# Antibody Fv mutations against an SCP domain-containing protein

The target is an SCP domain-containing protein from Betaproteobacteria.

Target sequence (residues unprefixed): MNHRIAPVTLAFFSAIAVAQDRPRSADEQLIRMVNAYRVEQGLNPVASSPSLTQVAVDHVKDLERMPPNGQCNNHSWSSAGDWTSCCYTADHAQARCMWDKPREITGGVYRGNGYEIAHHGSGVTPETALRGWQSSSGHNSVIVNNGKWADVHWKAIGAAVSEHYAVVWFGKEADPAIGR

Starting Fv (heavy chain H:, light chain L:, each numbered sequentially): VH: EVQLQQSGPELVQPGASVKISCKTSGYSSDYYNYHWVKQSHGKSLEWIGGILYYTGITSYKQSFKDKATLTVDKSSSTAYMELNSLTSEDSAVYYCATNRHRYWGQGTLVTVSA VL: DILLTQSPAILSVSPGERVSFSCRASQSIRNYLHWFQQRINGSPRLLIEYADKLASGIPSRFSGSGSGTDFTLTINSVESEDIADYYCQQVNQLPFTFGSGTKLEIK

Co-folded model of the target and the binder:
Amino acid sequence: MNHRIAPVTLAFFSAIAVAQDRPRSADEQLIRMVNAYRVEQGLNPVASSPSLTQVAVDHVKDLERMPPNGQCNNHSWSSAGDWTSCCYTADHAQARCMWDKPREITGGVYRGNGYEIAHHGSGVTPETALRGWQSSSGHNSVIVNNGKWADVHWKAIGAAVSEHYAVVWFGKEADPAIGR
Amino acid sequence: EVQLQQSGPELVQPGASVKISCKTSGYSSDYYNYHWVKQSHGKSLEWIGGILYYTGITSYKQSFKDKATLTVDKSSSTAYMELNSLTSEDSAVYYCATNRHRYWGQGTLVTVSA
Amino acid sequence: DILLTQSPAILSVSPGERVSFSCRASQSIRNYLHWFQQRINGSPRLLIEYADKLASGIPSRFSGSGSGTDFTLTINSVESEDIADYYCQQVNQLPFTFGSGTKLEIK
């Protein structure tokens, strides 16, 4: 009820379409901030991927509509959308679900594996999500290619931000949709 | 329950164009991604191409690359396929379907008059 | 393009019999294979997704098996409403392709 103030409803426009501080959205801002952080760490920026952003957008939409619970963490996908559902658990037994999502969601356009970092909170912004990931050694290692990610070279990045979630998707293959 | 409603049958002359619509309704009115399939009378199904709703990314079978154009209208949850330069070989039923092919439209018969 | 070969072209069985449909891919498609039913004048109907997952609302008499290149759709006990054409489709890579179909007839 975000100050829909009046019981007599006048849904408004387009507040979304006009938000200057929501630049090409928070999604694009999150990608820029992750890349700026990578550059600060001496790494190359990762090319923005429309395909992986499609995956990210679908996932935050699902997370908002059908929040996971119990042992199913925020890498989980519900059965409510046009995708294969899975309960992603902390032991990563369902890693195939994550890896296969780009191919599944993009209908074969992006065929490489996908790798997600996820953030949950109230009033999520690109800034709060990145700060959260930076303070988590596991998430930070994905972003800056440390630890078990040291031999990985990200070639594609996508992101989405919603009211309670932010996700970033990385891929090891270039997105064939870049540049069209 | 997701439903795909296609526009009605088309009877057109050779050389014309036709634009078929596919409107999605149900659980999510902003249904995501579409594929289009051709079925000539008495024959198997042939994938034409697909479109990602949010980004507009398209893919086409090579034989349809210059024949079909796929678009989406995000605000109306409607996908479109335009077929150009029609010949009798284009006479067929055309289906839209969701990305996982779970839901299909009822089909649109296109007849290119001799 | 990945070729899907369906055999036989026609299956003719009596009600209550078990029937199997074969689909073979020209290269490995892992489990990225769907099965569809199409009744006369109807749209394709998804029966099995990803080789062996029963689609929502499909009777349990339908099942799928296989991986790699060889796939099977099975109807445990055929019913009269199962008269239809059956198609396999690979979704492993673009362009997506369909088999030529198997027609099921009930005696």

All structures and outcomes here are model predictions, untested by experiment.

## The light-chain edge

The first step puts histidine in place of L:Tyr50, and the variant is predicted to bind about as well as the start. The tyrosine only grazes Thr84 and Glu104, and histidine makes no lasting contact, so little seems to be at stake here. H:Tyr31 gains contacts with Lys61 and Arg65, but the start remains the incumbent.

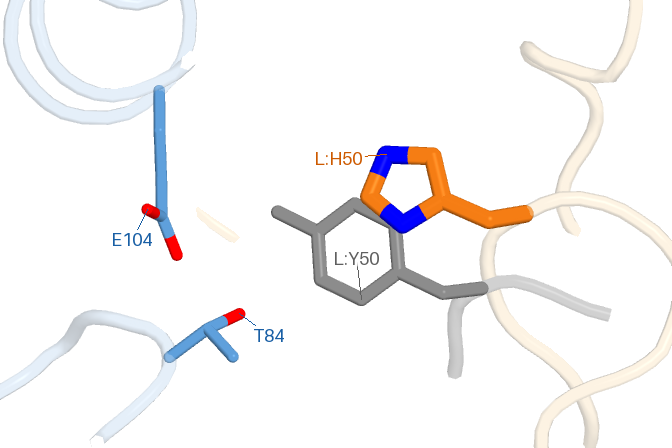
Histidine (orange) in place of L:Tyr50 (gray), with target residues Thr84 and Glu104 (blue). Each close-up shows one of several predicted models, with close polar atoms joined by dashes; the description keeps to bonds found in a majority of the models.

## CDR-H1 and CDR-H3

With glutamine in place of H:Tyr31 and serine in place of H:Asn33, the design is predicted to bind far worse. H:Tyr31 has no stable contact in the incumbent, whereas H:Asn33 hydrogen-bonds to the Ile105 backbone. A shorter serine might not reach it, but the variant cannot be placed reliably on the target, and the two effects cannot be separated.

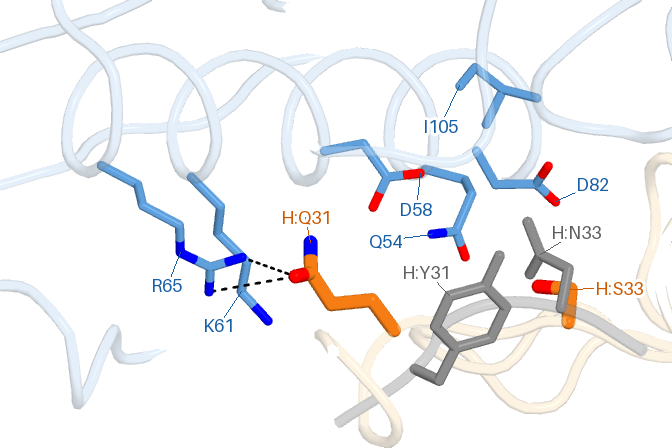
Glutamine in place of H:Tyr31 and serine in place of H:Asn33, with Lys61, Arg65, Asp82 and Ile105.

Tyrosine in place of H:Asn99 is also predicted to bind far worse. The asparagine hydrogen-bonds to the backbone of Glu104 and Ile105, and through its own backbone to Asp82. No dependable complex emerges with tyrosine, whose rigid ring may be too bulky for the site.

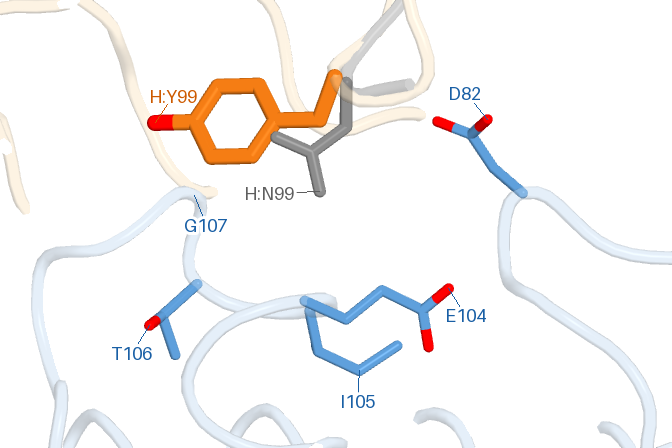
Tyrosine in place of H:Asn99, with Asp82 and Glu104 to Gly107.

The next step, leucine in place of H:Tyr31, is predicted to bind better and becomes the incumbent. Where tyrosine finds no consistent partner, leucine rests against Lys61 and Trp83. The lysine's hydrocarbon stretch and the indole ring plausibly suit a compact nonpolar side chain, outweighing the lost hydrogen bond from H:Ser28 to Arg65.

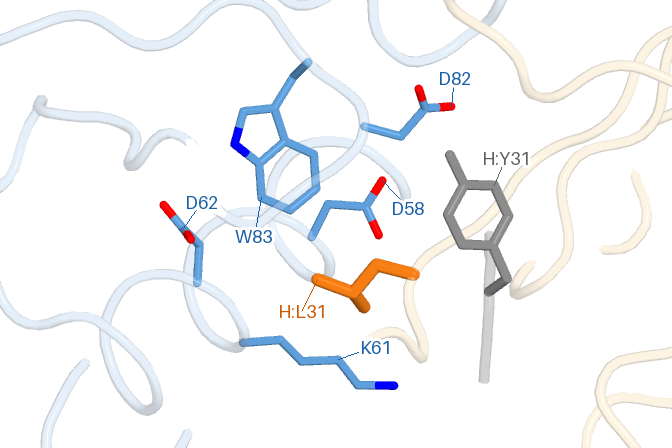
Leucine in place of H:Tyr31, with Asp58, Lys61, Asp82 and Trp83.

## CDR-H2 and CDR-L1

A variant with tryptophan in place of H:Ile57 and phenylalanine in place of L:Tyr32 is predicted to bind worse. Tryptophan keeps Val109 and Ala177, bonds to the latter's backbone and reaches Arg180, but gives up Pro50. Phenylalanine still lies against Arg103 but lacks the hydroxyl to hydrogen-bond with it. H:Leu52 and H:Thr55 also lose contacts with Gln54, perhaps because the larger ring displaces their loop.

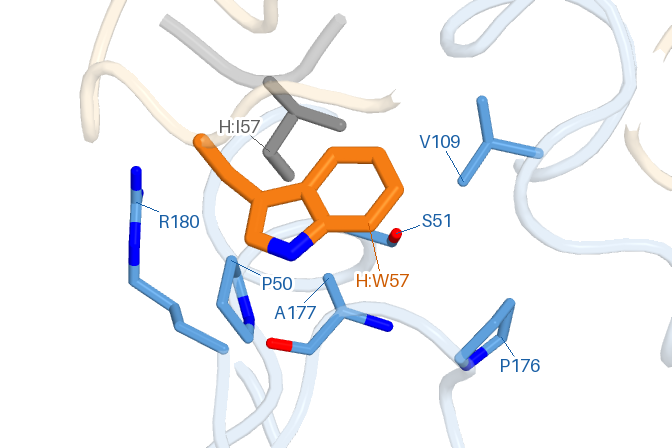
Tryptophan in place of H:Ile57, with Pro50, Val109, Ala177 and Arg180.

## Around the Ser79–Trp83 loop

Asparagine in place of H:Ser28, together with lysine in place of H:Asn99, is predicted to bind better, and both are carried forward. Serine only brushes Arg65, while the longer asparagine hydrogen-bonds to it and to the Ala80 backbone. Lysine trades the bonds to Glu104 and Ile105 for the backbone of Ser79 and Gly81, and lies along Asp82. Its flexible chain and terminal amine may reach carbonyls that tyrosine could not, though the gain belongs to the pair.

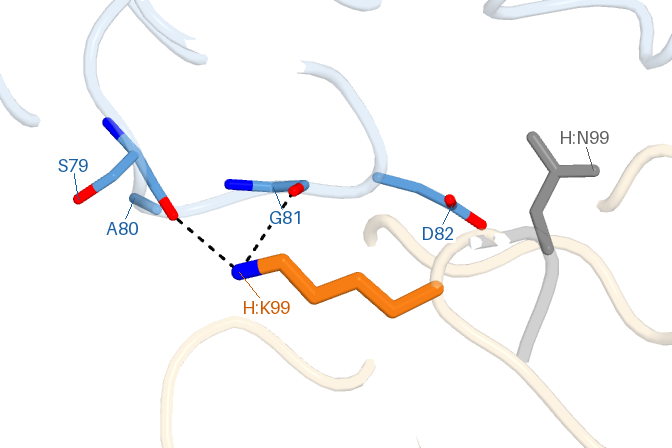
Lysine in place of H:Asn99, with Ser79 to Asp82 and the old binder superimposed on the new pose.

With leucine in place of H:Tyr32 and serine in place of H:Thr55, the Fv is predicted to bind far worse. The tyrosine covers Gly81 and Asp82, whereas leucine scarcely reaches Asp82. Serine retains threonine's hydrogen bonds to Gln54 but, lacking the methyl group, loses the close fit against it. H:Asn28 also leaves Ala80. Reduced surface contact at either site could explain the drop.

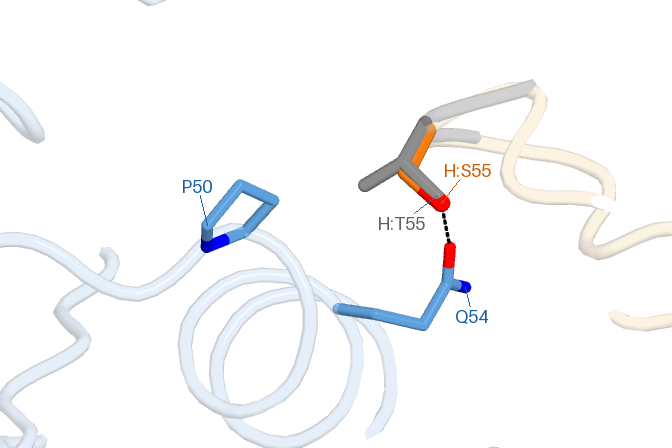
Serine in place of H:Thr55, with Pro50 and Gln54.

The following step places phenylalanine in place of H:Leu31 and arginine in place of H:Tyr53, and is predicted to bind worse. Phenylalanine keeps leucine's partners and adds Asp62 and Ala80, although H:Asn28 loses Ala80. Arginine forfeits the tyrosine's hydrogen bonds to Asp58 and Lys61 and merely skims Gln54. Those lost bonds may matter more than the ring's wider coverage.

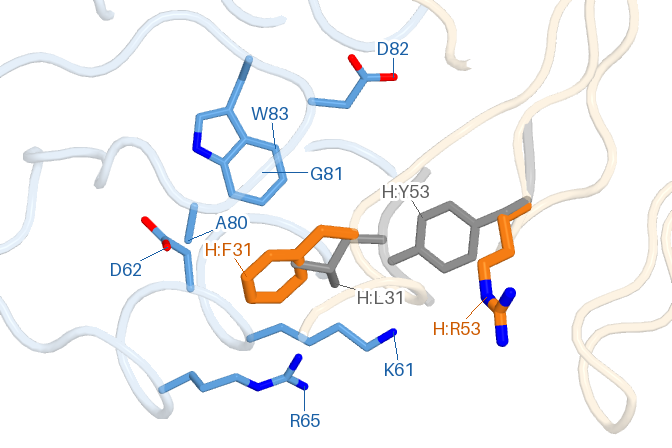
Phenylalanine in place of H:Leu31 and arginine in place of H:Tyr53, with Lys61, Asp62, Arg65 and Ala80 to Trp83.

Phenylalanine in place of H:Tyr32, threonine in place of L:Val91 and aspartate in place of L:Asn92 together give a new incumbent that is predicted to bind better. Phenylalanine covers Gly81 and Asp82 as tyrosine does, suggesting the hydroxyl is dispensable. Neither residue at L:91 holds a contact, and the backbone hydrogen bond from L:92 moves from Arg103 to Arg111. A negative charge may suit these arginines, but the contacts do not clearly explain the gain.

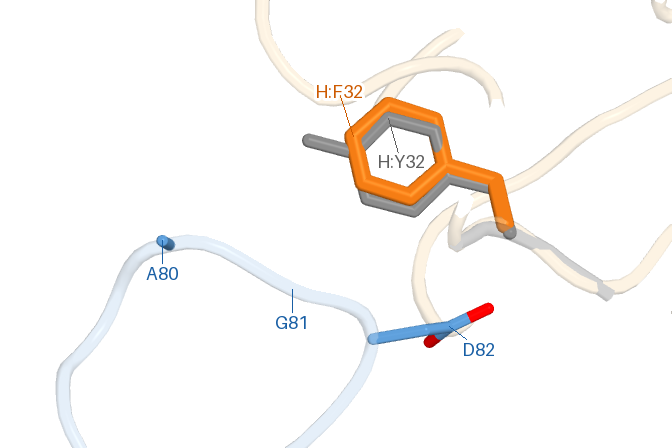
Phenylalanine in place of H:Tyr32, with Ala80, Gly81 and Asp82.

## The Val109 region and CDR-H3

Isoleucine in place of L:Leu94 is predicted to bind about equally well, so leucine stays. Both touch Gly108 and Val109, and isoleucine adds Gly107. This patch seems to accept either aliphatic shape.

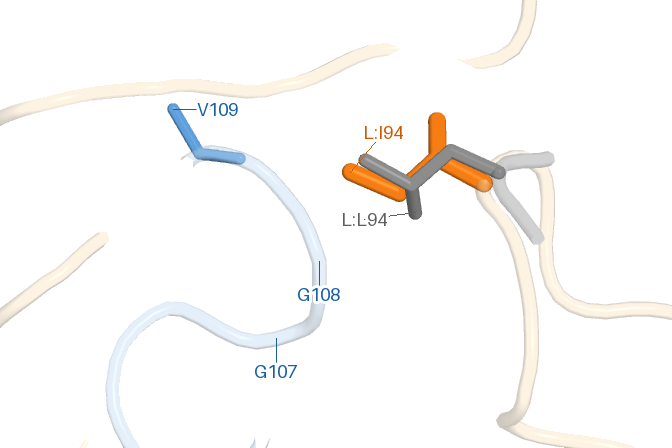
Isoleucine in place of L:Leu94, with Gly107, Gly108 and Val109.

With phenylalanine in place of H:Ser59 and serine in place of H:Arg100, the variant is predicted to bind far worse. Phenylalanine makes firmer contact with Val109 than the original serine. The new serine at H:100 still hydrogen-bonds to Asp82, but the arginine's salt bridge is gone, as are its backbone bond and side-chain contact with Trp83. Losing this charged anchor is a likely cause, though not an isolated one.

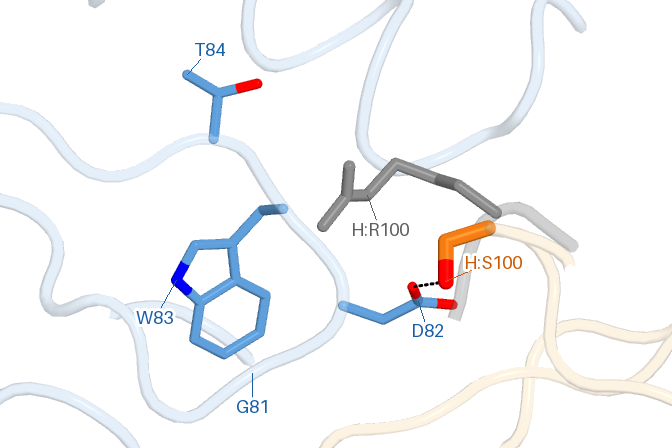
Serine in place of H:Arg100, with Gly81 to Thr84.

## Along the Gln54–Arg65 helix

Tryptophan in place of H:Asp30, combined with histidine in place of H:Asn33, is predicted to bind far worse. Tryptophan exchanges a salt bridge with Arg65 for contact with Lys61. Histidine meets Gln54 and bonds to Asp58, abandoning the hydrogen bonds to Asp82 and Ile105. Both variants that replace H:Asn33 fare badly, which suggests that it matters, although each carries a second mutation.

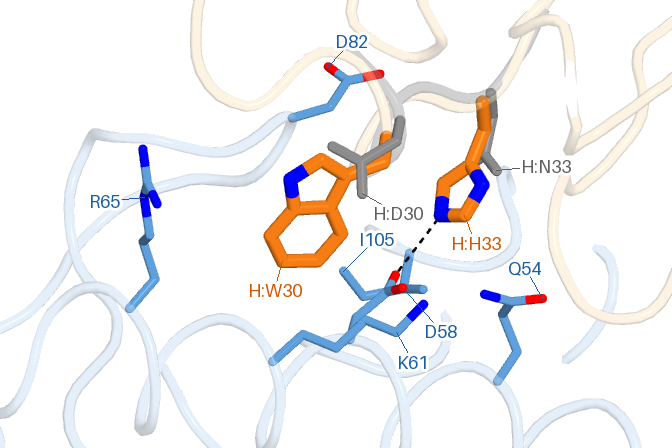
Tryptophan in place of H:Asp30 and histidine in place of H:Asn33, with Gln54, Asp58, Lys61, Arg65, Asp82 and Ile105.

Asparagine in place of H:Tyr54 is predicted to bind worse. It preserves the backbone bond to Gln54 and the contact with Val57, and adds hydrogen bonds to Asp58 and Lys61. However, H:Tyr53 loses its own bond to Asp58. The neighbours may compete for that partner, and a small amide probably covers Val57 less well than a ring.

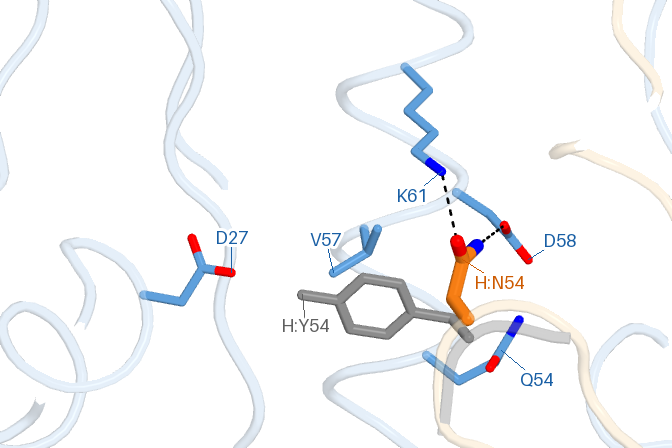
Asparagine in place of H:Tyr54, with Gln54, Val57, Asp58 and Lys61.

A step with isoleucine in place of H:Leu52, arginine in place of H:Tyr54 and serine in place of L:Asp92 is predicted to bind far worse. In the incumbent, these positions meet Gln54 and Thr106, Gln54 and Val57, and Arg111, respectively. The variant's position on the target is too uncertain to assign a cause, although arginine would bring a positive charge near Lys61.

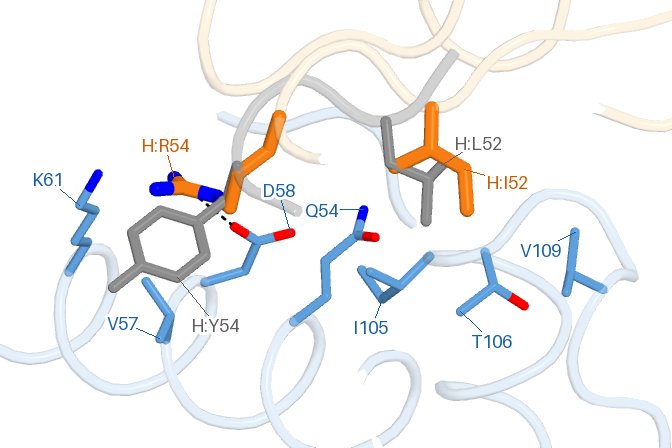
Isoleucine in place of H:Leu52 and arginine in place of H:Tyr54, with Gln54, Val57, Lys61 and Thr106.

## Val109 and the light-chain loops

With tryptophan in place of H:Ser59 and valine in place of L:Asp92, the design is predicted to bind far worse. Tryptophan leans on Val109, which serine hardly reaches, and the L:92 backbone bond returns from Arg111 to Arg103. H:Asn28, H:Leu31 and H:Tyr53 all lose contacts. The last two also do so with phenylalanine at H:59, so a large ring there may shift the heavy chain.

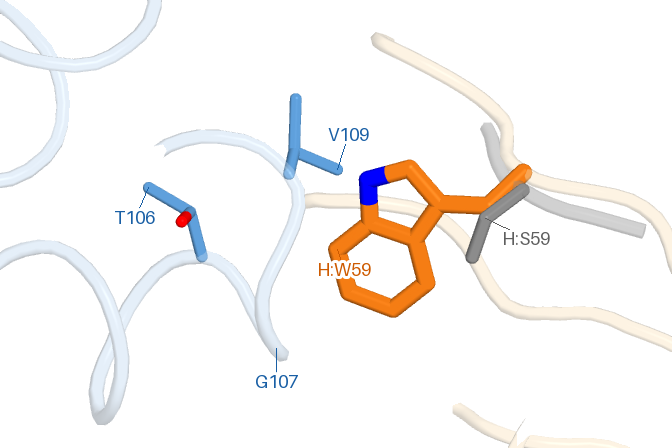
Tryptophan in place of H:Ser59, with Thr106, Gly107 and Val109.

Lysine in place of L:Tyr32, with asparagine in place of L:Asp92, is predicted to bind about the same, and the incumbent stands. The tyrosine's faint contacts with Asp100 and Arg103 disappear, as does the backbone bond to Arg111. Unless the mutations offset each other, neither original side chain appears essential.

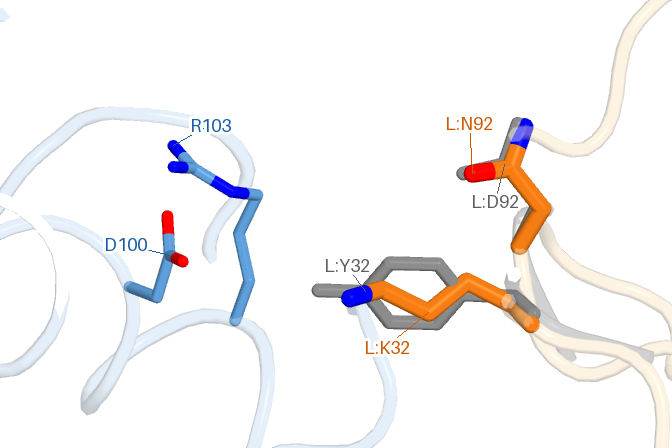
Lysine in place of L:Tyr32 and asparagine in place of L:Asp92, with Asp100 and Arg103.

## What the target wants from a binder

The best design carries H:Asn28, H:Leu31, H:Phe32, H:Lys99, L:Thr91 and L:Asp92. It is predicted to bind far better than the start, with a confidently modelled interface.

Final sequence: VH: EVQLQQSGPELVQPGASVKISCKTSGYNSDLFNYHWVKQSHGKSLEWIGGILYYTGITSYKQSFKDKATLTVDKSSSTAYMELNSLTSEDSAVYYCATKRHRYWGQGTLVTVSA VL: DILLTQSPAILSVSPGERVSFSCRASQSIRNYLHWFQQRINGSPRLLIEYADKLASGIPSRFSGSGSGTDFTLTINSVESEDIADYYCQQTDQLPFTFGSGTKLEIK

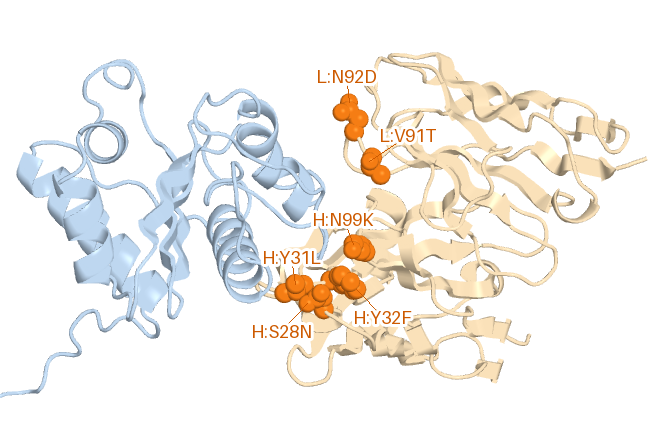
The final complex, with the target pale blue, the binder pale orange and side chains that differ from the start as orange spheres.

The predictions favor a heavy chain that grips both the Ser79–Trp83 loop and the Gln54–Arg65 helix. At the loop, they favor an aromatic ring at H:32, a flexible lysine at H:99 and an arginine at H:100 paired with Asp82. Leucine at H:31, the only gain traced to a single mutation, links Lys61 and Trp83.

Along the helix, the preferred design offers H:Asn28 and H:Asp30 to Arg65, H:Tyr53 to Asp58 and Lys61, H:Tyr54 to Val57, and H:Leu52 and H:Thr55 to Gln54. H:Asn33 holds the Ile105 backbone, while H:Ile57 provides nonpolar contact with Pro50, Val109 and Ala177. The light chain appears more tolerant, with L:Leu94 and L:Phe96 covering Gly107 to Val109.

The predictions disfavor tyrosine at H:99 and asparagine at H:54. Less certainly, because these come with other mutations, they disfavor large rings at H:30, H:57 and H:59, arginine at H:53 or H:54, replacement of H:Asn33, and smaller side chains at H:32, H:55 and H:100. Added contacts do not appear to pay when established ones are lost.